Q: Which surface of the target, a KilA-N DNA-binding domain-containing protein, does this 63-residue minibinder cover?

Target sequence: MNNLMIKGLITVEGMTFHDIEGGFGESKKAMLAKEIAEIHRREVKKVNELINNNRKRFKDNVDIIDLKTGLSKRLVLEMGLTNAQYGNANNIYLLSERGYSKLLKILEDDLAWEQYEKLVDGYFNMRSEIPKMSKELQAIFMIDGKQQKLENEVKDLKDNMPLFNIDCEELQKAVKKKAVKCLGGYNRKAYYDKSLRARVFGDIQREIKRQFEVNSYKAIKRSQLEIAKEIVDKYEVPFVLKDEITLVNNQIAM

Starting binder: MSRSSSRDDRLLIIRVVFEFPDEPEIVRSVRILESRALEIALQAASFLRSRGVRRYEIDVRPA

Here is the predicted structure of the unmutated complex.
């Protein structure tokens, strides 16, 4: 069983070929020898003769598949052959990219075959990737390449933007709340010690800058705001500061 | 009127029919230059495949 899929049909000025995948592996492209023959301006019968005369060079299921064997007639008709063509053909060859390359060597085409090879090579090298959009493609699909690039740039900007003033205020509130907690609360002497309070506030800010490797905690990216809040919540006062806070808070008024 | 121009830039019509999963069939037609017909047809097929098209047909012919 070949798992063949017909993805589409391309006709350019009377030359018709199918976009076929499968048979040689998942997502691997294939092309009918009939269509290759027409592109190279050769009779299908002559191409089949060349293949048959060199059949040992073509590895089954790697280079070539004969659709007259192991495939339903219905699938062959969906590939564009008529009932008469199916009935009259001894072989209906499907070639992989590897098989096509071998056929090219055998054909020894004397015509201006660069144009025809460009067609078949273009077919086999078609990708699922988004191609660069020409003006014609943009008109066909009503898509502006600048719009697509802009959408990608907007997403990148949102993820990498520094904090807005409101986000900075939110982080500042978290730092302030944590600092007050570390000092023992609004009703303790350490909170009213301006030097000690500034050192605690500064230490929390330095911890944030250290973990994000920034010169200012306001340079933290928007995508990192929640992580920054978590760092603040888990902050613990170094033992030197903790001892000083304890000493100040345990002072007896005199 | 007798030109040997040989139609280097003759205008053709590219007709693209395509259907994405769970969406109706769409048909588009645009004028293109003959010298670029093959390139544009292959690029259109590649674009449709990159977007997950279910099936498509591309036909380039004189007006």
């Amino acid at each position: 069983m070949n798992n063949l899929m017909i993805k589409g049909l391309i006709t350019v000025e009377g030359m018709t070929f199918h976009d076929i995948e499968g048979g040689f592996g998942e997502s691997k492209k294939a092309m009918l020898a009939k269509e290759i023959a027409e592109i190279h301006r050769r009779e299908v019968k002559k191409v089949n003769e060349l293949i048959n005369n060199n059949r040992k060079r073509f590895k089954d299921n790697v280079d070539i598949i004969d659709l007259k064997t192991g495939l339903s007639k219905r699938l062959v008709l969906e590939m564009g052959l008529t009932n008469a063509q199916y009935g009259n053909a001894n072989n209906i060859y499907l070639l992989s990219e590897r098989g096509y390359s071998k056929l090219l060597k055998i054909l020894e085409d004397d015509l201006a075959w660069e144009q025809y090879e460009k067609l078949v090579d273009g077919y086999f090298n078609m990708r699922s990737e988004i191609p660069k959009m020409s003006k014609e493609l943009q008109a066909i699909f009503m898509i502006d390449g600048k719009q697509q690039k802009l959408e990608n740039e907007v997403k990148d900007l949102k993820d990498n933007m520094p904090l807005f003033n409101i986000d900075c205020e939110e982080l500042q509130k978290a730092v302030k709340k944590k600092a007050v907690k570390c000092l023992g609360g609004y009703n303790r002497k350490a909170y009213y010690d301006k030097s000690l309070r500034a050192r605690v506030f500064g230490d929390i800010q330095r911890e944030i800058k250290r973990q994000f490797e920034v010169n200012s905690y306001k340079a933290i990216k928007r995508s990192q705001l929640e992580i920054a809040k978590e760092i603040v919540d888990k902050y613990e006062v170094p033992f030197v500061l903790k001892d000083e806070i304890t000493l100040v808070n345990n002072q007896i008024a005199m | 009127m007798s030109r040997s121009s040989s139609r280097d830039d003759r205008l053709l019509i590219i007709r693209v029919v395509f259907e994405f999963p769970d969406e109706p069939e769409i048909v588009r037609s645009v004028r293109i230059l003959e010298s670029r017909a093959l390139e544009i047809a292959l690029q259109a097929a590649s674009f449709l495949r990159s977007r997950g098209v279910r099936r498509y047909e591309i036909d380039v012919r004189p007006a």

A: It covers the target's strands between K7 and E21, and the helices and connecting loop from about Q115 to F141. The binder's third strand pairs with target residues 7 to 13, its second helix lies across the surface, and its first two strands reach target I140 and F141. Every structure and outcome here is a computed prediction, and none is a laboratory measurement.

Q: Take the starting binder as the parent, the design to beat. Does R10Q+R28K+A45P raise, lower or preserve predicted binding?

A: It lowers it sharply, leaving no reliable bound arrangement. In the parent, R10 forms a salt bridge with target E13, R28 rests against target I140 and M142, and A45 grazes the target from the second helix. Proline may distort that helix, but the three effects cannot be separated.

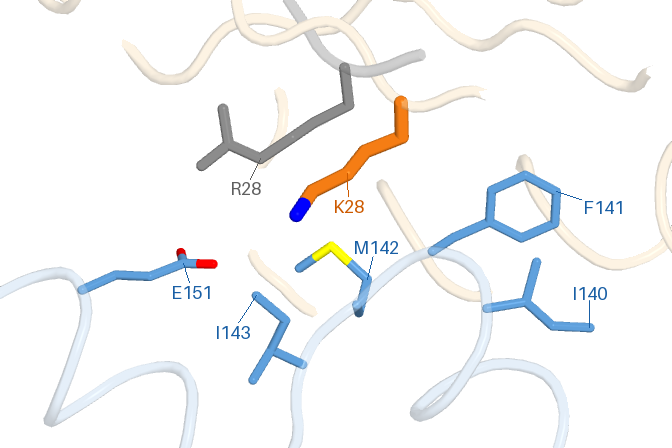
R28K near target I140, F141 and M142, with the old side chain gray, the new one orange and target residues blue. These views use one predicted model apiece and draw its polar contacts as dashes; a bond that most other predictions lack is treated as absent in the text.

Q: Y56F: good idea or bad idea?

A: Bad idea; predicted binding drops steeply, and the binder cannot be placed with confidence. Y56, in the third strand, makes backbone hydrogen bonds with target K7 and L9, lies against target G8 and I10, and hydrogen-bonds to target D19. Phenylalanine lacks only the hydroxyl, which suggests that the bond to D19 matters.

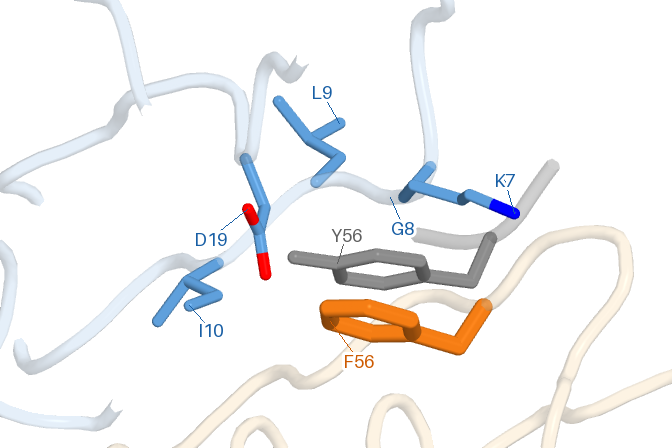
Y56F beside target K7, G8, L9, I10 and D19.

Q: Would I regret ordering R36K?

A: Not really; predicted binding is about unchanged. This loop position forms a salt bridge with target E136 as either arginine or lysine, so either positive group seems to serve. The parent keeps R36.

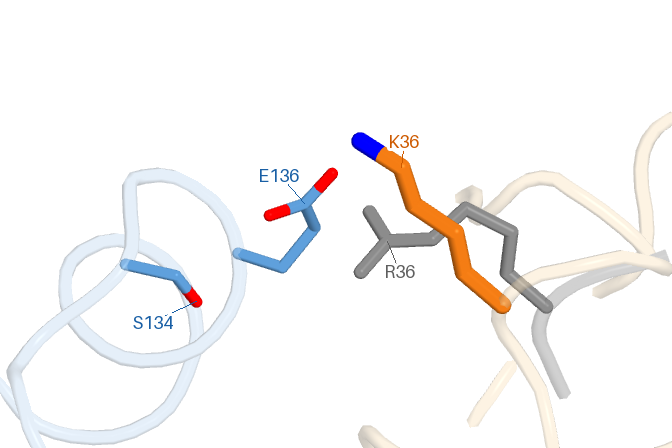
R36K near target S134 and E136.

Q: Is binding gained or reduced with L38W+S50V?

A: Gained, in the prediction, and this variant becomes the parent. Both positions are in the second helix. L38 touches target L119, while the larger tryptophan also reaches target V12 and M15. S50 only brushes target I130, whereas valine settles against target S128, E129 and I130. Binder F47 picks up I130 too. Added nonpolar contact is a plausible reason, though neither substitution can be credited alone.

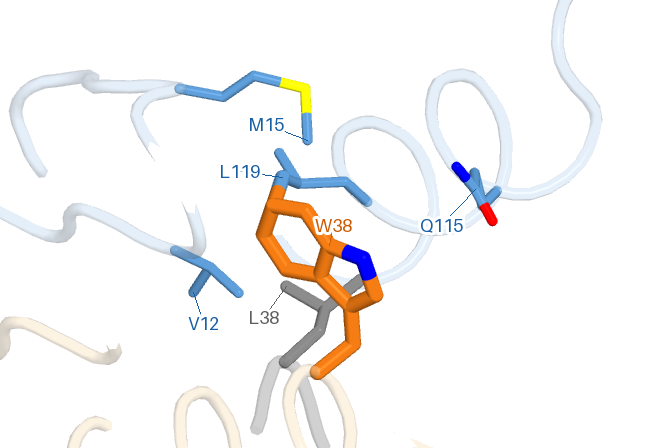
L38W among target V12, M15, Q115 and L119.

Q: Consider I32Y+E57I+D59G. What happens to binding?

A: It is predicted to fall greatly, with no dependable model of the complex. I32, in the second strand, lies against target E136, while E57 and D59 only skim target L9 and T11. Tyrosine might crowd the interface, or glycine might loosen the third strand, but the cause is unresolved.

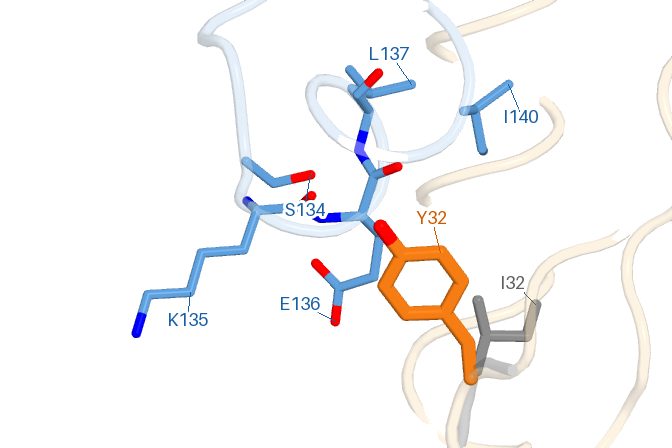
I32Y, overlaid on the parent's pose, near target K135, E136, L137 and I140.

Q: Is Y56R a good idea or a bad one?

A: A bad one; expected binding is far weaker, and no trustworthy pose emerges. Arginine could in principle pair with target D19, but it gives up the ring that lies against target G8 and I10. Together with Y56F, this suggests the site wants both the ring and its hydroxyl.

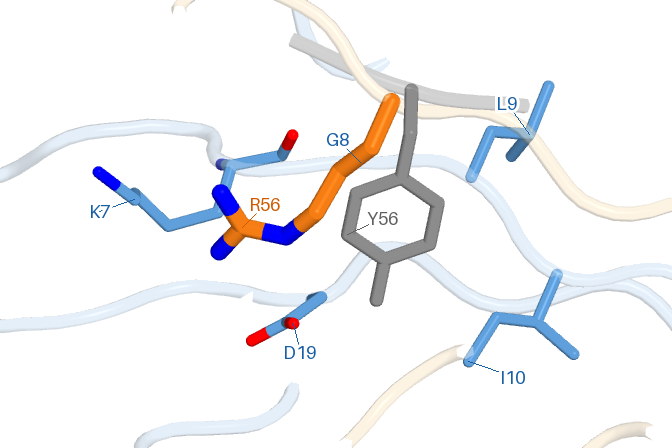
Y56R, overlaid on the parent's pose, beside target K7 to I10 and D19.

Q: Is V50F+D59S something I'd regret ordering?

A: Probably; modelled binding gets worse. Phenylalanine keeps the contact with target I130 but loses valine's contacts with target S128 and E129, perhaps because the ring fits this loop less well. Serine, like aspartate, hardly meets target T11. Binder R10 also loses its salt bridge to target E13, so the cost may have several sources.

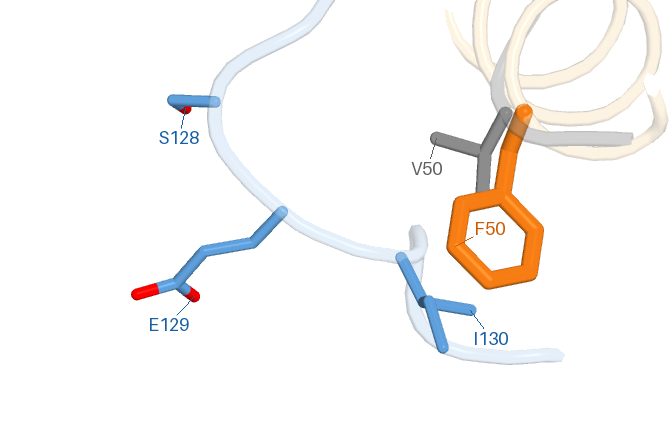
V50F beside target S128, E129 and I130.

Q: Does R10H gain or lose binding?

A: It loses predicted binding. Histidine, shorter and mostly uncharged, makes no lasting target contact where the loop arginine bridges to target E13. Binder S46 also slips away from target M126. A positive partner for E13 appears useful.

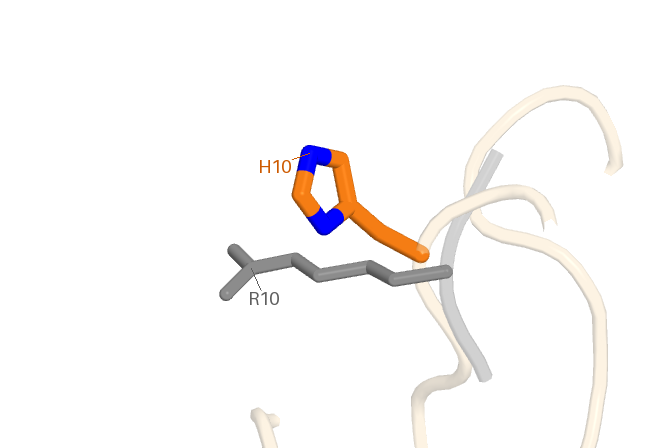
R10H, with the parent overlaid on the variant's pose and no target residue close enough to draw.

Q: Consider A44V+Y56W+I58Q. Is binding raised, lowered or preserved?

A: Lowered by a wide margin in the prediction, which finds no convincing pose. In the parent, A44 sits against target F141, and I58 pairs its backbone with target L9 and T11. Tryptophan also removes Y56's hydroxyl. Losing that tyrosine could be enough, given the earlier variants, but the other substitutions may contribute.

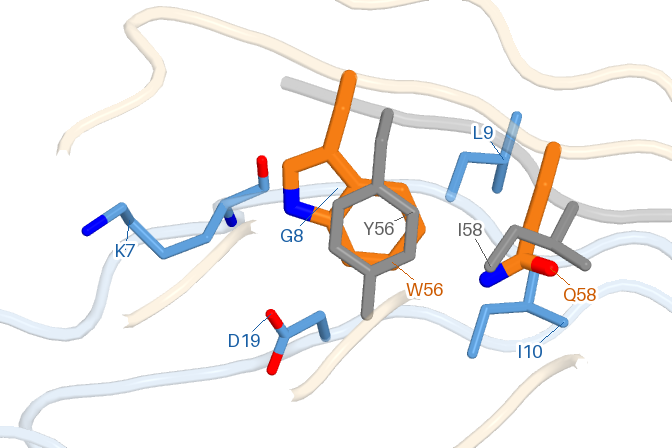
Y56W and I58Q beside target K7 to I10 and D19.

Q: V16I+I32N+F47V: good or bad for binding?

A: Bad; predicted binding plunges, and the binder's placement becomes uncertain. In the parent, V16 meets target I140, I32 meets target E136, and F47 spreads across target I130, P131, M133, F141 and I143. Valine probably cannot fill the space of that ring, though the two strand substitutions could also be responsible.

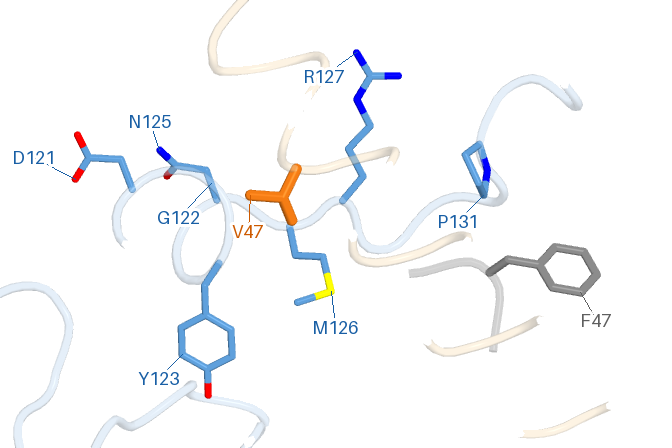
F47V, overlaid on the parent's pose, with target Y123, M126, R127 and P131.

Q: Would I regret W38L+L42A+Q43A?

A: Probably; computed binding is much worse. Leucine at 38 touches target K118 and L119 but gives up V12 and M15. Position 42 trades target G122 for M126, while alanine at 43 still meets target P131 and L137. Binder A45 and S46 lose target M126, and binder E34 loses target E13. Shrinking three side chains likely leaves the helix poorly seated.

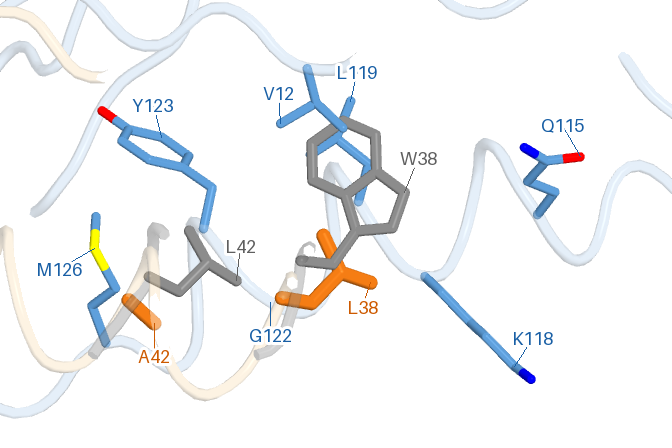
W38L and L42A near target V12, K118, L119, G122 and M126.

Q: Is binding gained or reduced with F18W?

A: Neither; the prediction is about level. In the first strand, phenylalanine contacts target F141, and tryptophan adds target I140. The larger ring fits without an evident benefit, so the parent keeps F18.

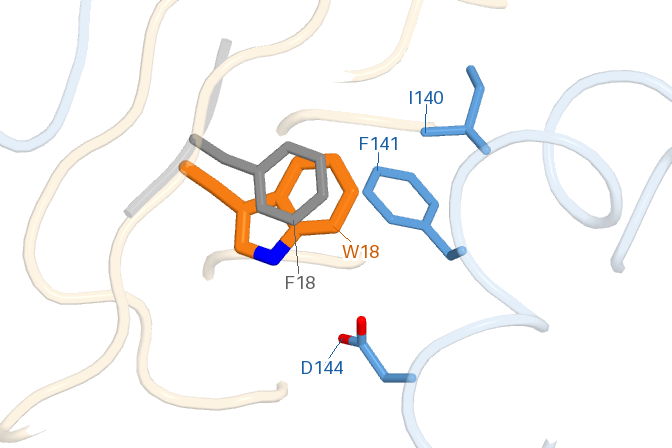
F18W near target I140, F141 and D144.

Q: What does R28M+L48I+I58V do to binding?

A: It lowers predicted binding drastically, and no credible complex remains. In the parent, R28 leans on target I140 and M142, L48 on target F141, and I58 pairs with the target's strand. The substitutions look mild, and these contacts do not explain so large a loss.

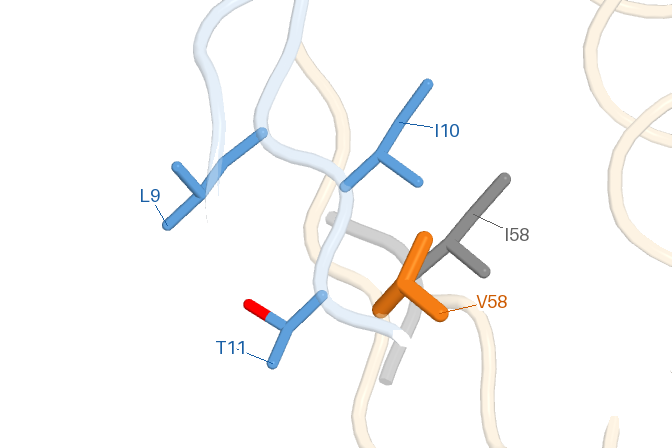
I58V, overlaid on the parent's pose, beside target L9, I10 and T11.

Q: Good idea or bad idea: I14D+V16L+Q43N?

A: Bad idea; modelled binding drops a long way. Aspartate loses I14's contact with target I140, and a charge is a poor match for that nonpolar patch. Leucine at 16 keeps I140 and adds target F141. Asparagine at 43 keeps target P131 and bonds to the backbone of target K132, but loses L137. The binder shifts: its R10 and L12 leave target E13 as its P62 arrives there, and its V30 leaves target A139. I14D is a plausible cause, though it is not isolated.

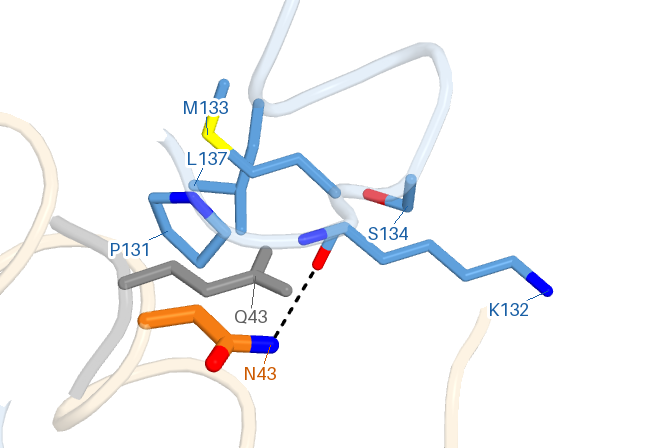
Q43N near target P131, K132, M133 and L137.

Q: Is E57V an order I'd regret?

A: No, it improves predicted binding and is carried into the parent. Both side chains make only glancing contact with target L9, so the contacts do not explain the gain. Valine favors strand structure and may steady the binder's third strand, which pairs with the target.

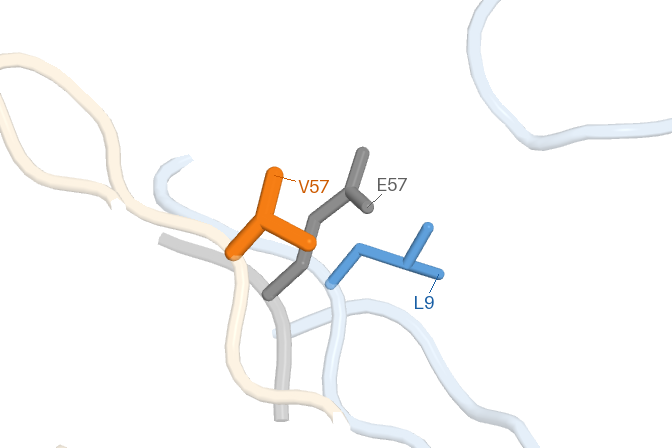
E57V beside target L9.

Q: Is binding gained or reduced with E34R+S46Q+F47Y?

A: Gained, by prediction, and all three join the parent. In the loop, E34 puts a negative charge beside target E13, and arginine turns that into a salt bridge, while binder R10 loses its own bridge there. Glutamine at 46 keeps target M126, adds R127 and P131, and moves its hydrogen bond from the backbone of target M126 to that of E129. Tyrosine at 47 keeps target M133 and F141 and adds I130 and P131. Binder W38 and R51 gain contact, while binder L42 and R49 lose some. Better charge pairing and fuller coverage of the target's loop may both help.

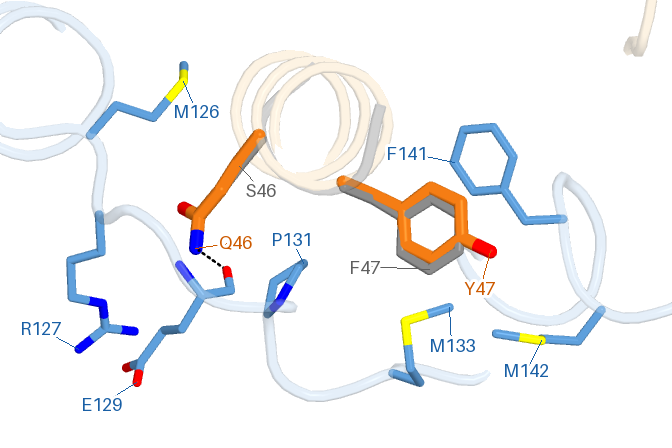
S46Q and F47Y among target M126, R127, E129, P131, M133 and F141.

Q: Consider R49S. Does it raise, lower or preserve binding?

A: It roughly preserves predicted binding. From the second helix, R49 forms salt bridges with target D19 and E21 but also sits near the positive target residues K7 and K29. Serine gives up both attraction and repulsion and hydrogen-bonds to K7, so the effects may cancel. The parent keeps R49.

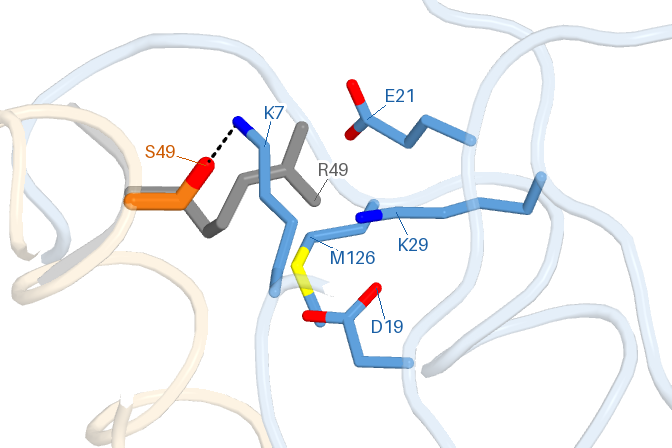
R49S near target K7, D19, E21 and K29.

Q: Y56R+I58N: good idea or bad?

A: Bad; expected binding falls heavily, and the pose is no longer reliable. Both positions pair their backbones with the target's strand, and Y56 also bonds to target D19. Y56R alone is already very costly in an earlier parent, so little can be inferred about I58N.

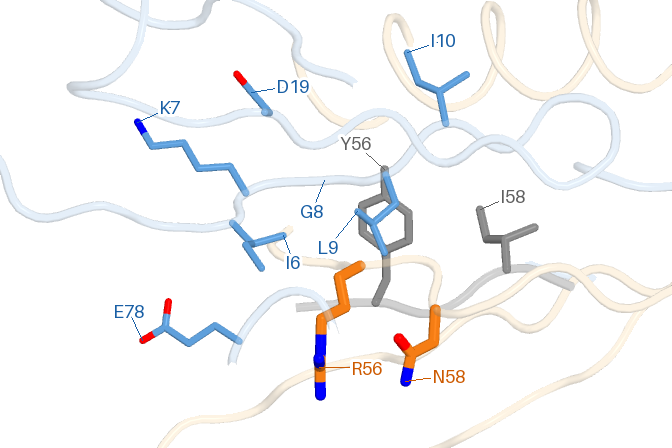
Y56R and I58N beside target I6 to I10 and D19.

Q: Which design comes out best overall?

A: The one carrying E34R+L38W+S46Q+F47Y+S50V+E57V. It is predicted to bind far better than the start, with a confidently modelled interface.

Final binder: MSRSSSRDDRLLIIRVVFEFPDEPEIVRSVRILRSRAWEIALQAAQYLRVRGVRRYVIDVRPA

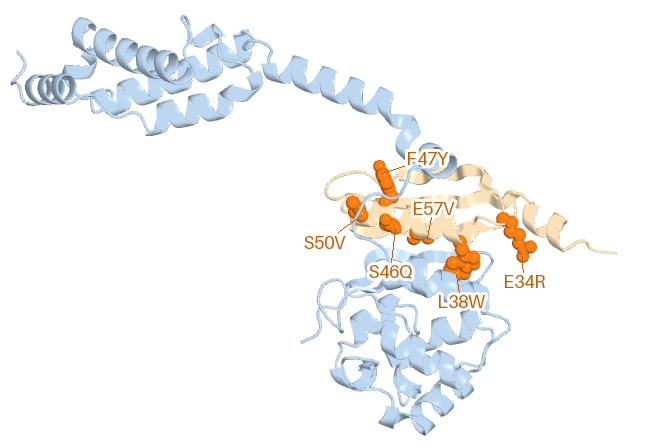
The final complex, with the target pale blue, the binder pale orange and side chains that differ from the start as orange spheres.

Q: What does this target want from a binder?

A: The predictions favor a strand paired with target residues 7 to 13 through binder positions 56, 58 and 60. Tyrosine at 56 is the clearest requirement, probably for both its ring and its bond to target D19, and valine is preferred over glutamate at 57.

Along the helix, the favored combination has tryptophan at 38 reaching target V12, M15 and L119, with glutamine at 46, tyrosine at 47 and valine at 50 covering the target's loop from M126 to M133. Nonpolar side chains at binder 14, 16, 18, 30, 44 and 48 surround target I140 and F141. Positive side chains suit target E13 and E136, supplied here by binder 34 and 36. There is room for lysine at 36, tryptophan at 18 or serine at 49.

The predictions argue against replacing Y56 or leaving target E13 without a positive partner. More tentatively, since these changes come in groups, they disfavor shrinking the helix's contact residues, placing a charge against target I140, and putting proline in the helix or glycine in the pairing strand.